# Mutating a minibinder against a branched-chain amino acid aminotransferase

The target is a branched-chain amino acid aminotransferase from Bacillales.

Target sequence: MNSLLSFDDAYIERIDKETEEVLAKETTEFLKQTIGYFKKHKNEFLFVESKSFDKVRTDSVSFEVDNAFGTYDVMLGLKFPKKYASKIKEQLKKQLETEEAPFDLMFNGDDGLWDLNFTFNYVSGFKEDMTIGEAYGLIFSFLHKLVGAVEENTE

Starting binder: MERDRSSASRRSASDFRKRNRWFNRIKDNEPYYVKQFGDFLADGNWEDLTEDQKQFFLLLLRYLAAQAR

Backbone model:
């Protein structure tokens, strides 16, 4: 099973939350930082694009800290038809560690994708001292399980 | 049309930072955020909140007030 995300082709940007300015294009060396980097740089988010995300029905995944509660948010565009709303929500509730784990799921009619934002801290296997690379690996594994479950339940 | 639409996660991240996105986030996860606020009212002090927490609770109050209408 290819449960580890390959970063060989990853395109990585650090972006200012308010201005949306690209602060730096990063190499994979940046992924060795801990996720706590974003608690010290609260005005930044990370954008990662990779063909490996095709396997989980997206093209890129963004990552940031919630400045009010210090939890981490994962943001992506999920490639499922609009009719999958209930199935996606059901699987998110089942697979996050608590049914009250906050997420936001909204269909964007302009591009036909689901805008998904979920709280990474409630993904099984989360640790405060993870590297960013380890976090993206866990995100990939979570998305792989989520997408697989949604696809299975469609018949 | 200021951004390339092929980069949905970048657009999504931008949209979640705007205040209207936070209204939607609160609406879709109301029990969670109401509980956070209720725990604060039971045991918290306003002076102990960070500015980010104050802004969030004020936004939550605006949301709740809008629901009461």
């Amino acid at each position: 099973m290819n449960s580890l995300l390959s970063f060989d082709d990853a395109y990585i940007e650090r972006i200012d939350k308010e201005t949306e300015e690209v602060l730096a294009k990063e190499t994979t060396e940046f992924l060795k930082q801990t996720i706590g980097y974003f608690k010290k740089h609260k005005n930044e988010f990370l954008f990662v694009e990779s063909k490996s995300f095709d396997k989980v029905r997206t093209d890129s995944v963004s990552f940031e800290v919630d400045n009010a509660f210090g939890t981490y948010d994962v943001m992506l565009g999920l490639k499922f038809p609009k009719k999958y709303a209930s199935k996606i929500k059901e699987q998110l509730k089942k697979q996050l560690e608590t049914e009250e784990a906050p997420f936001d799921l909204m269909f964007n009619g302009d591009d036909g994708l689901w805008d998904l934002n979920f709280t990474f801290n409630y993904v099984s296997g989360f640790k405060e001292d993870m590297t960013i690379g380890e976090a993206y690996g866990l995100i990939f594994s979570f998305l792989h399980k989520l997408v697989g479950a949604v696809e299975e339940n469609t018949e | 049309m200021e951004r390339d639409r092929s980069s949905a996660s970048r657009r999504s991240a931008s949209d979640f930072r705007k205040r209207n996105r936070w209204f939607n986030r609160i609406k879709d996860n109301e029990p969670y955020y109401v509980k956070q606020f209720g725990d604060f009212l039971a045991d918290g002090n306003w002076e102990d909140l960070t500015e980010d927490q104050k802004q969030f609770f004020l936004l939550l109050l605006r949301y709740l007030a809008a629901q009461a209408r």

Nothing here is measured in a lab: every structure and every effect comes from a computed prediction of the interface.

## D52E

Binder D52, in helix 3, rests against target N67 and A68. What happens when D52E lengthens it by one carbon?

The ranking hardly moves, and the starting design remains the incumbent, the best so far. The pose shifts, but E52 meets the same two residues, which seem to accept either length.

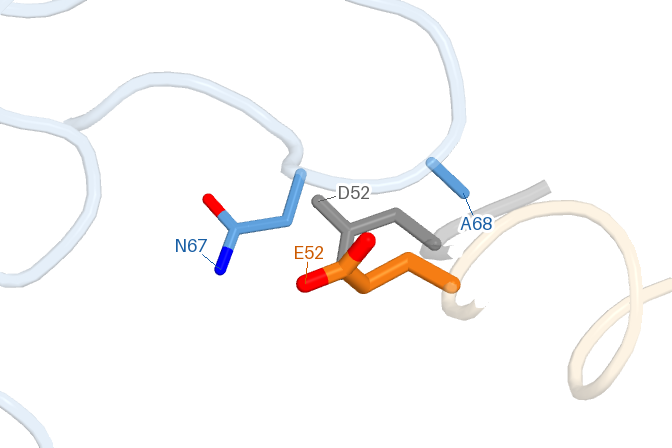
D52E beside target N67 and A68, with the old side chain gray, the new one orange and target residues blue. These views use one predicted model apiece and draw its polar contacts as dashes; the text follows the consensus of the predictions, so the two can differ.

## A13Q

In helix 1, binder A13 sits against target F45 and M75. How does the longer, polar side chain of A13Q fare?

Predicted binding is about the same, and the mutation is dropped. Q13 only grazes target L76 and G77 in a shifted pose, where new packing by the other helices may compensate.

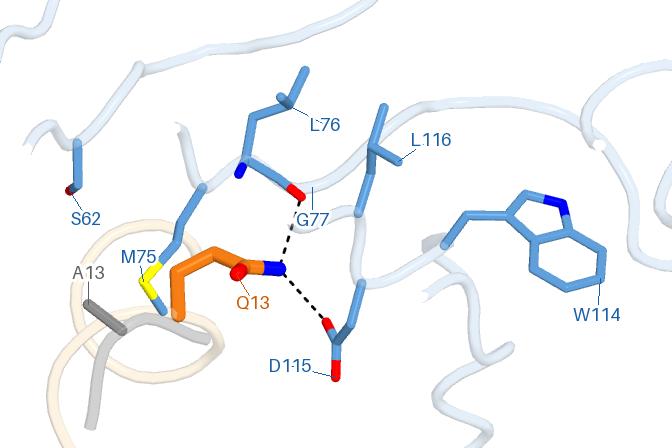
A13Q with nearby target residues, including M75, L76 and G77.

## R3E

Binder R3, in helix 1, has no lasting contact with the target. Does reversing its charge with R3E matter?

The variant ranks level with the incumbent and is set aside. E3 finds no partner either, probably because it lies too far from the target.

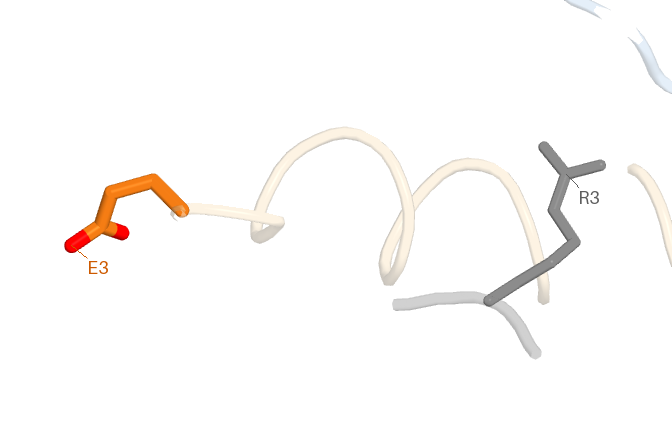
R3E, with the old binder overlaid on the new pose and no target residue near enough to draw.

## A8M, R21L and F57H

Binder A8 in helix 1 brushes target G77, D111 and L113, loop residue R21 brushes target N117, and F57 in helix 3 brushes target F69. What do A8M, R21L and F57H do together?

They are predicted to weaken binding and are discarded. The variant cannot be placed reliably on the target, so no contacts explain the loss or single out a mutation.

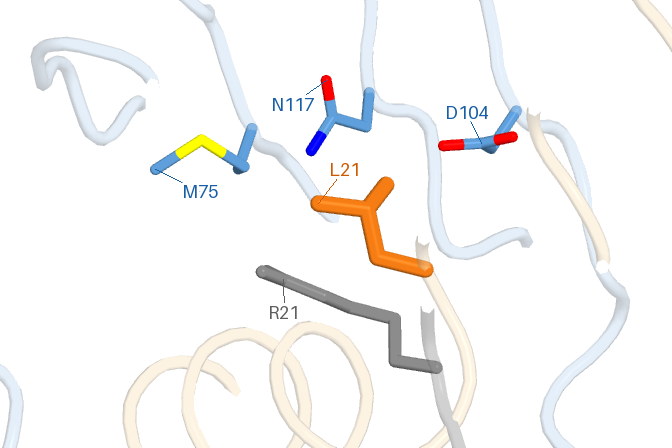
R21L with target M75, D104 and N117.

## R25K

Binder R25, in helix 2, forms a salt bridge with target D73, lies against D104 and hydrogen-bonds to N117 and T119. What comes of R25K, which keeps the charge on a smaller group?

The modelled interaction gets stronger, making this the incumbent. K25 bridges both target D66 and D73, suggesting that its compact ammonium group suits this acidic pair. As the pose shifts, binder W22 also reaches target A68, and binder D28 hydrogen-bonds to the backbone of target L105.

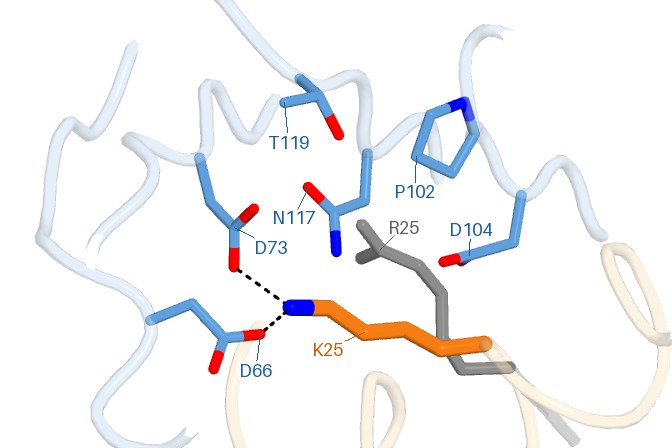
R25K among target D66, D73, D104, N117 and T119.

## R11K

In the incumbent, R11 of helix 1 pairs with target D111 and D115 and touches L113. How does the same substitution, R11K, play out here?

Predicted binding holds steady, and R11 stays. K11 makes no persistent contact, so those salt bridges probably contribute little.

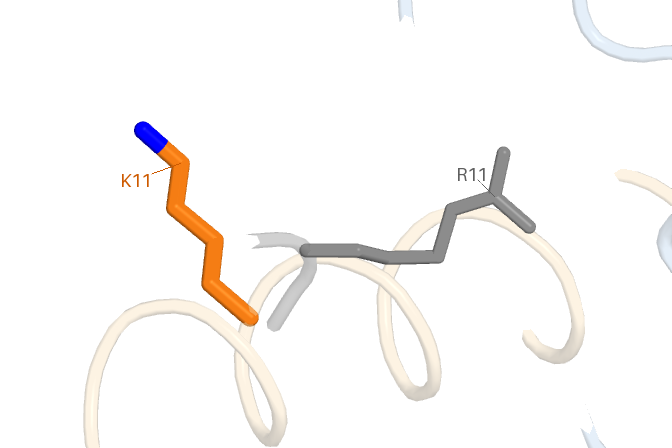
R11K, with the old binder overlaid on the new pose and no target residue within drawing range.

## Q53R

Binder Q53, in helix 3, lies against target A68 and hydrogen-bonds to its backbone. What does Q53R change?

This variant ranks higher and becomes the incumbent. R53 keeps both contacts and also reaches target F69. The likely benefit is that its longer side chain covers more of this nonpolar patch.

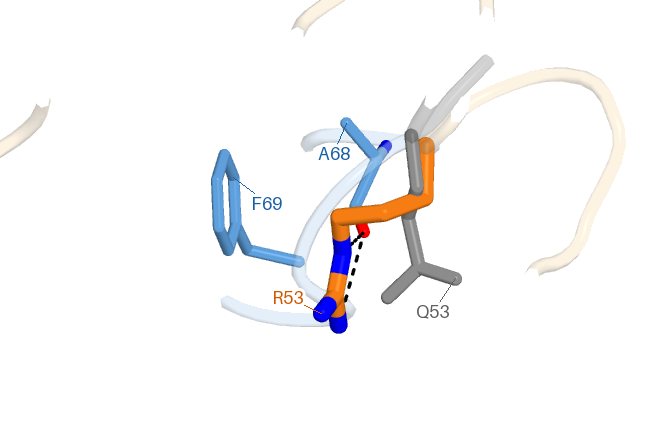
Q53R beside target A68 and F69.

## S6R

Binder S6, in helix 1, has no regular partner on the target. Does the added length and charge of S6R make a difference?

The modelled interaction is essentially unchanged, so serine stays. Although the pose shifts, R6 also fails to settle on the target.

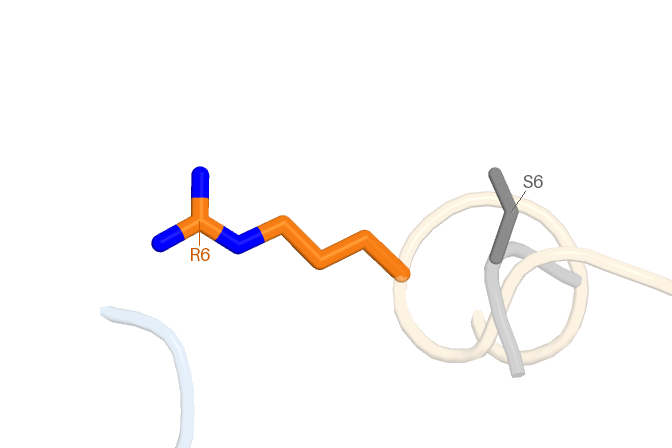
S6R, with the old binder overlaid on the new pose and no target residue close enough to show.

## D15E

Binder D15, also in helix 1, skims target E20 and F45. What follows when D15E extends the acid?

It ranks about the same and is not kept. E15 holds no stable contact, which suggests a peripheral position.

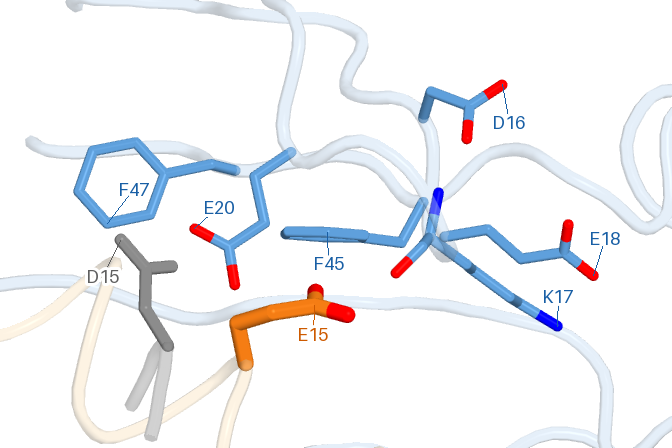
D15E with target residues including E20, F45 and F47.

## R53L

Binder R53 covers target A68 and F69 and hydrogen-bonds to the A68 backbone. How does the purely nonpolar R53L compare?

The two rank about equally, and arginine remains. L53 gives up the hydrogen bond but still covers both residues, so packing appears to matter more here than charge or that bond.

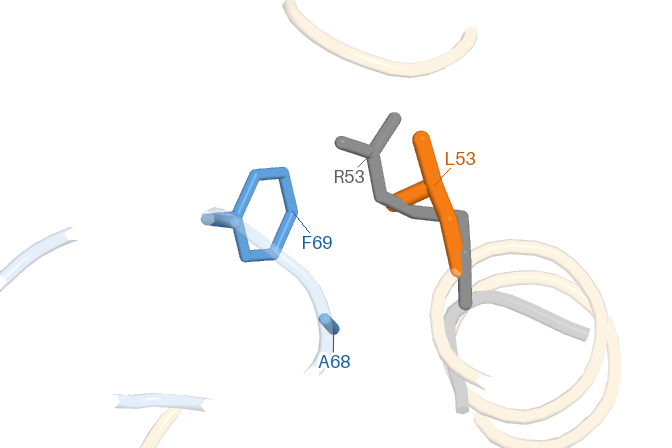
R53L beside target A68 and F69.

## R21N and R53Q

Binder R21 now forms a salt bridge with target E64, while binder R53 lies across target A68 and F69. What if R21N and R53Q replace both with neutral amides?

The modelled interaction gets weaker, and the incumbent stands. N21 trades the salt bridge for a hydrogen bond to target N117, and Q53 no longer reaches F69. Undoing Q53R plausibly explains some of the loss, but the effect of R21N is not isolated.

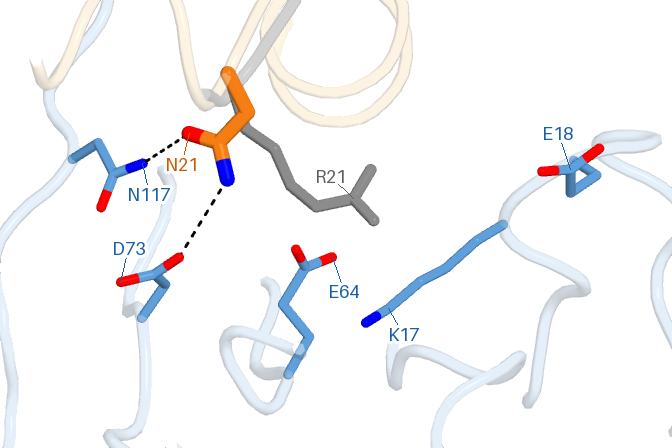
R21N with target residues including E64, D73 and N117.

## W22M

Binder W22, at the start of helix 2, hydrogen-bonds to target D66 and leans on A68. What happens when W22M swaps the ring for a flexible chain?

Predicted binding barely changes, and the variant is passed over. M22 has no sustained contact, implying that the tryptophan's interactions are dispensable or offset by new packing elsewhere.

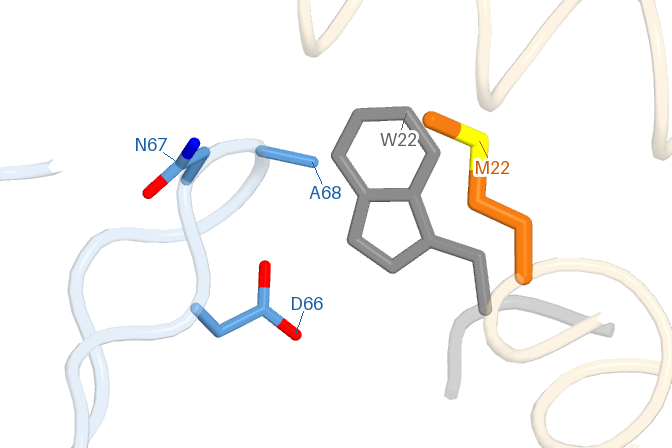
W22M near target D66, N67 and A68.

## A13S, R19Y and R21K

Binder A13 now only grazes target N108 and D111, while loop residues R19 and R21 form salt bridges with target E20 and E64, respectively. Where do A13S, R19Y and R21K leave the design?

Together they are predicted to strengthen binding, and all three enter the incumbent. K21 bridges target E64 and D73 and lies against M75. S13 skims target E18 and T19, and Y19 has no firm contact. In the shifted pose, binder R17 gains target F45 and E64, and binder N29 hydrogen-bonds to target D104. A lysine between two acids may again help, though the credit belongs to the set.

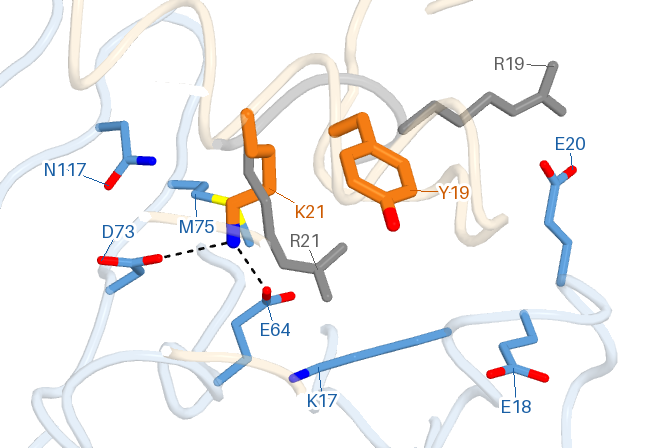
R21K and R19Y with target residues including E20, E64, D73 and M75.

## D28E and D52Q

Binder D28, in helix 2, touches target D104 despite their like charges, and binder D52 touches target N67. What is the effect of D28E with D52Q?

The variant ranks far lower and is rejected. Both new residues keep those partners, but binder N29 loses its hydrogen bond to target D104, and binder Y32 its packing against target Y122. The longer E28 may disturb helix 2, yet the contacts do not readily explain so large a drop, and D52Q could share the blame.

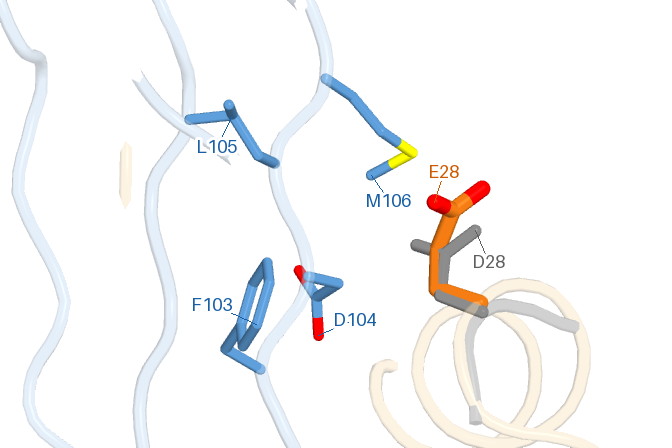
D28E beside target F103, D104, L105 and M106.

## R10K

Binder R10, in helix 1, has no steady partner in the incumbent's pose. Does R10K alter anything?

The ranking stays much the same, and R10 is retained. K10 is equally unengaged. The bond from binder N29 to target D104 disappears here too, so its loss alone is unlikely to explain the previous result.

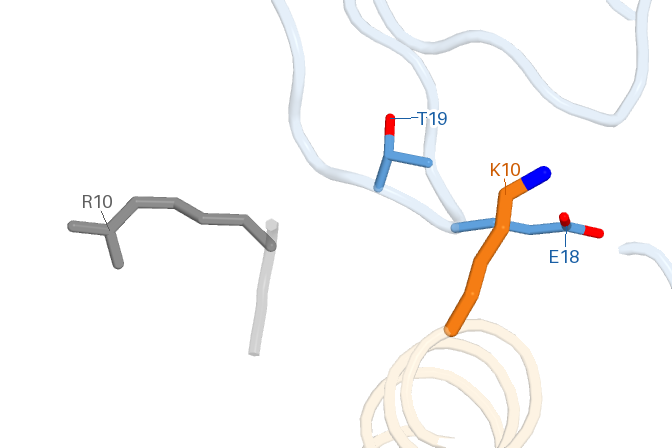
R10K near target E18 and T19, with the old binder overlaid on the new pose.

## S13H and R53F

Binder S13 lightly touches target E18 and T19, and binder R53 engages target A68 and F69. How are the rings of S13H and R53F received?

The pair is predicted to weaken binding, and neither is kept. H13 just brushes target E18, while F53 meets F69 but loses both contacts with A68. Since leucine is tolerated without the hydrogen bond, the lost A68 packing is the likelier cost, although H13 may contribute.

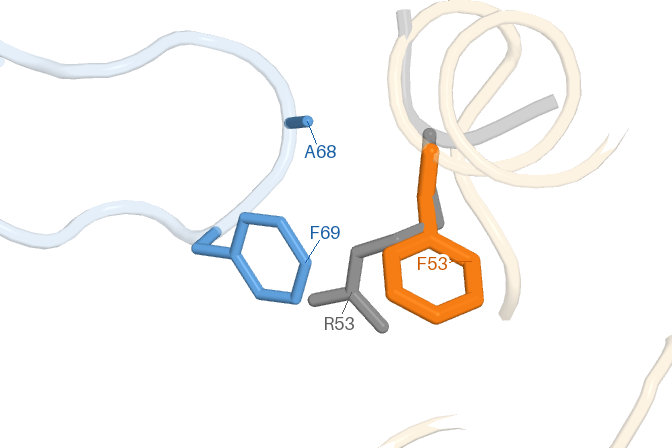
R53F beside target A68 and F69.

## K21R and Y33F

Binder K21 bridges target E64 and D73 and touches M75, while Y33 in helix 2 rests on target F69 and P102. What do K21R and Y33F bring?

The modelled interaction gets much weaker, so the incumbent holds. R21 keeps target D73 and adds N117 but loses E64 and M75. F33 keeps target F69 and exchanges P102 for A101. Binder R17 also loses target F45 and E64 as the pose shifts. Losing both salt bridges to E64 is a plausible cause, but either mutation could be responsible.

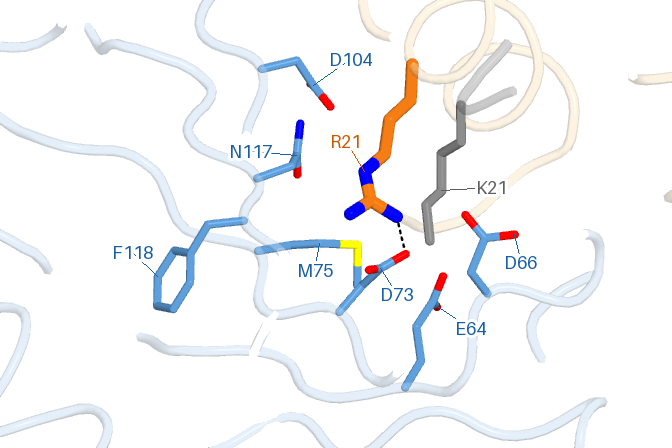
K21R among target residues including E64, D73, M75 and N117.

## F16I and W22P

Binder F16, in helix 1, currently has no consistent contact, and binder W22 meets target D66 and A68. What results from F16I and W22P?

This variant ranks higher and takes over as the incumbent. I16 settles against target S62 and M75, while P22 makes no lasting contact. Binder R17 gains packing on target K17 and E64, and binder K21 loses both salt bridges, so these are evidently not essential in this pose. The branched isoleucine may fit the target's strands better, or proline may favor a useful turn into helix 2; the two effects cannot be separated.

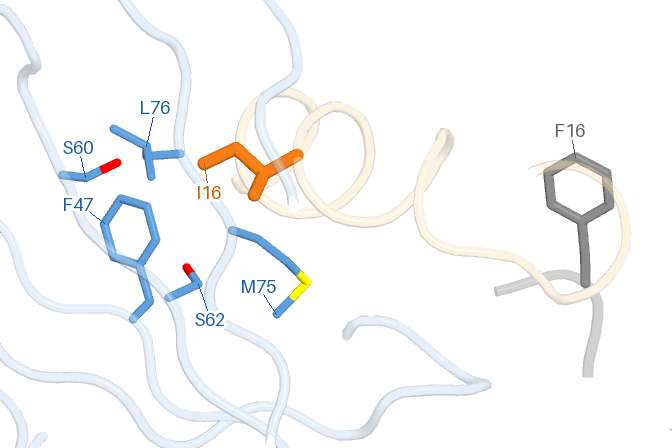
F16I near target F47, S62 and M75, with the old binder overlaid on the new pose.

## N29T and R53A

Binder N29, in helix 2, rests on target P102 and hydrogen-bonds to D104 and the F103 backbone. Binder R53 still covers target A68 and F69. How does the design respond to N29T and R53A?

Predicted binding weakens sharply, and both are discarded. No reliable pose emerges, so the new contacts are unknown. The shorter side chains may fall short of their partners, but neither is tested alone.

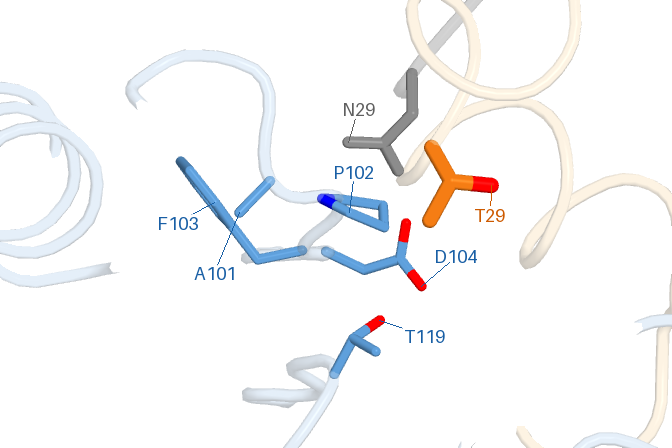
N29T near target P102, F103 and D104, with the variant overlaid on the earlier design's pose.

## A13S, F16I, R19Y, R21K, W22P, R25K and Q53R together

The best design carries these seven mutations. It ranks far higher than the start, and its interface is predicted with confidence.

Final binder: MERDRSSASRRSSSDIRKYNKPFNKIKDNEPYYVKQFGDFLADGNWEDLTEDRKQFFLLLLRYLAAQAR

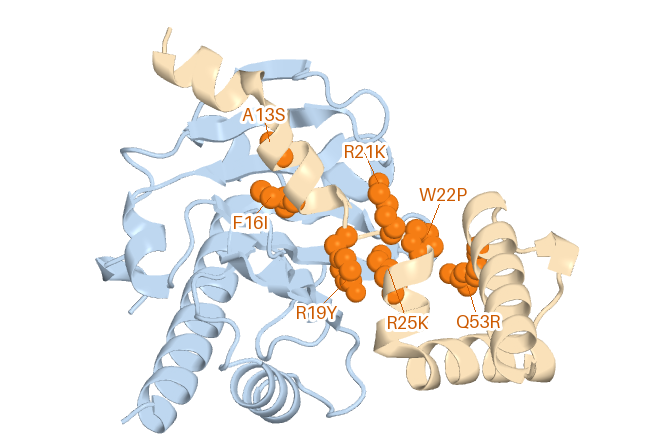
The final complex, with the target pale blue, the binder pale orange and side chains that differ from the start as orange spheres.

## What does this target want from a binder?

The predictions favor two features that single mutations isolate. One is lysine at binder position 25, pairing with target D66 and D73. The other is a side chain at 53 that covers both target A68 and F69, as arginine and leucine do. Binder Y33, Q36, F56 and F57 complete the packing around F69.

Other preferences rest on combined mutations and the final pose. Small S13 fits against target I15, F45 and F47, nonpolar I16 against S62 and M75, and positive R17 against E64. In the binder's loop, aromatic Y19 now lies on target D104, M106 and D115, while polar N20 hydrogen-bonds to target E64 and D73. Binder N29 and Y32 add packing and hydrogen bonds around target P102.

The predictions disfavor glutamine at binder position 53, and variants with alanine or phenylalanine there also rank lower, though each has a second mutation. The steepest losses come from D28E with D52Q, K21R with Y33F, and N29T with R53A, so even conservative pairs deserve caution. A8M with R21L and F57H is also best avoided, and the single changes tried early in helix 1 bring no predicted gain.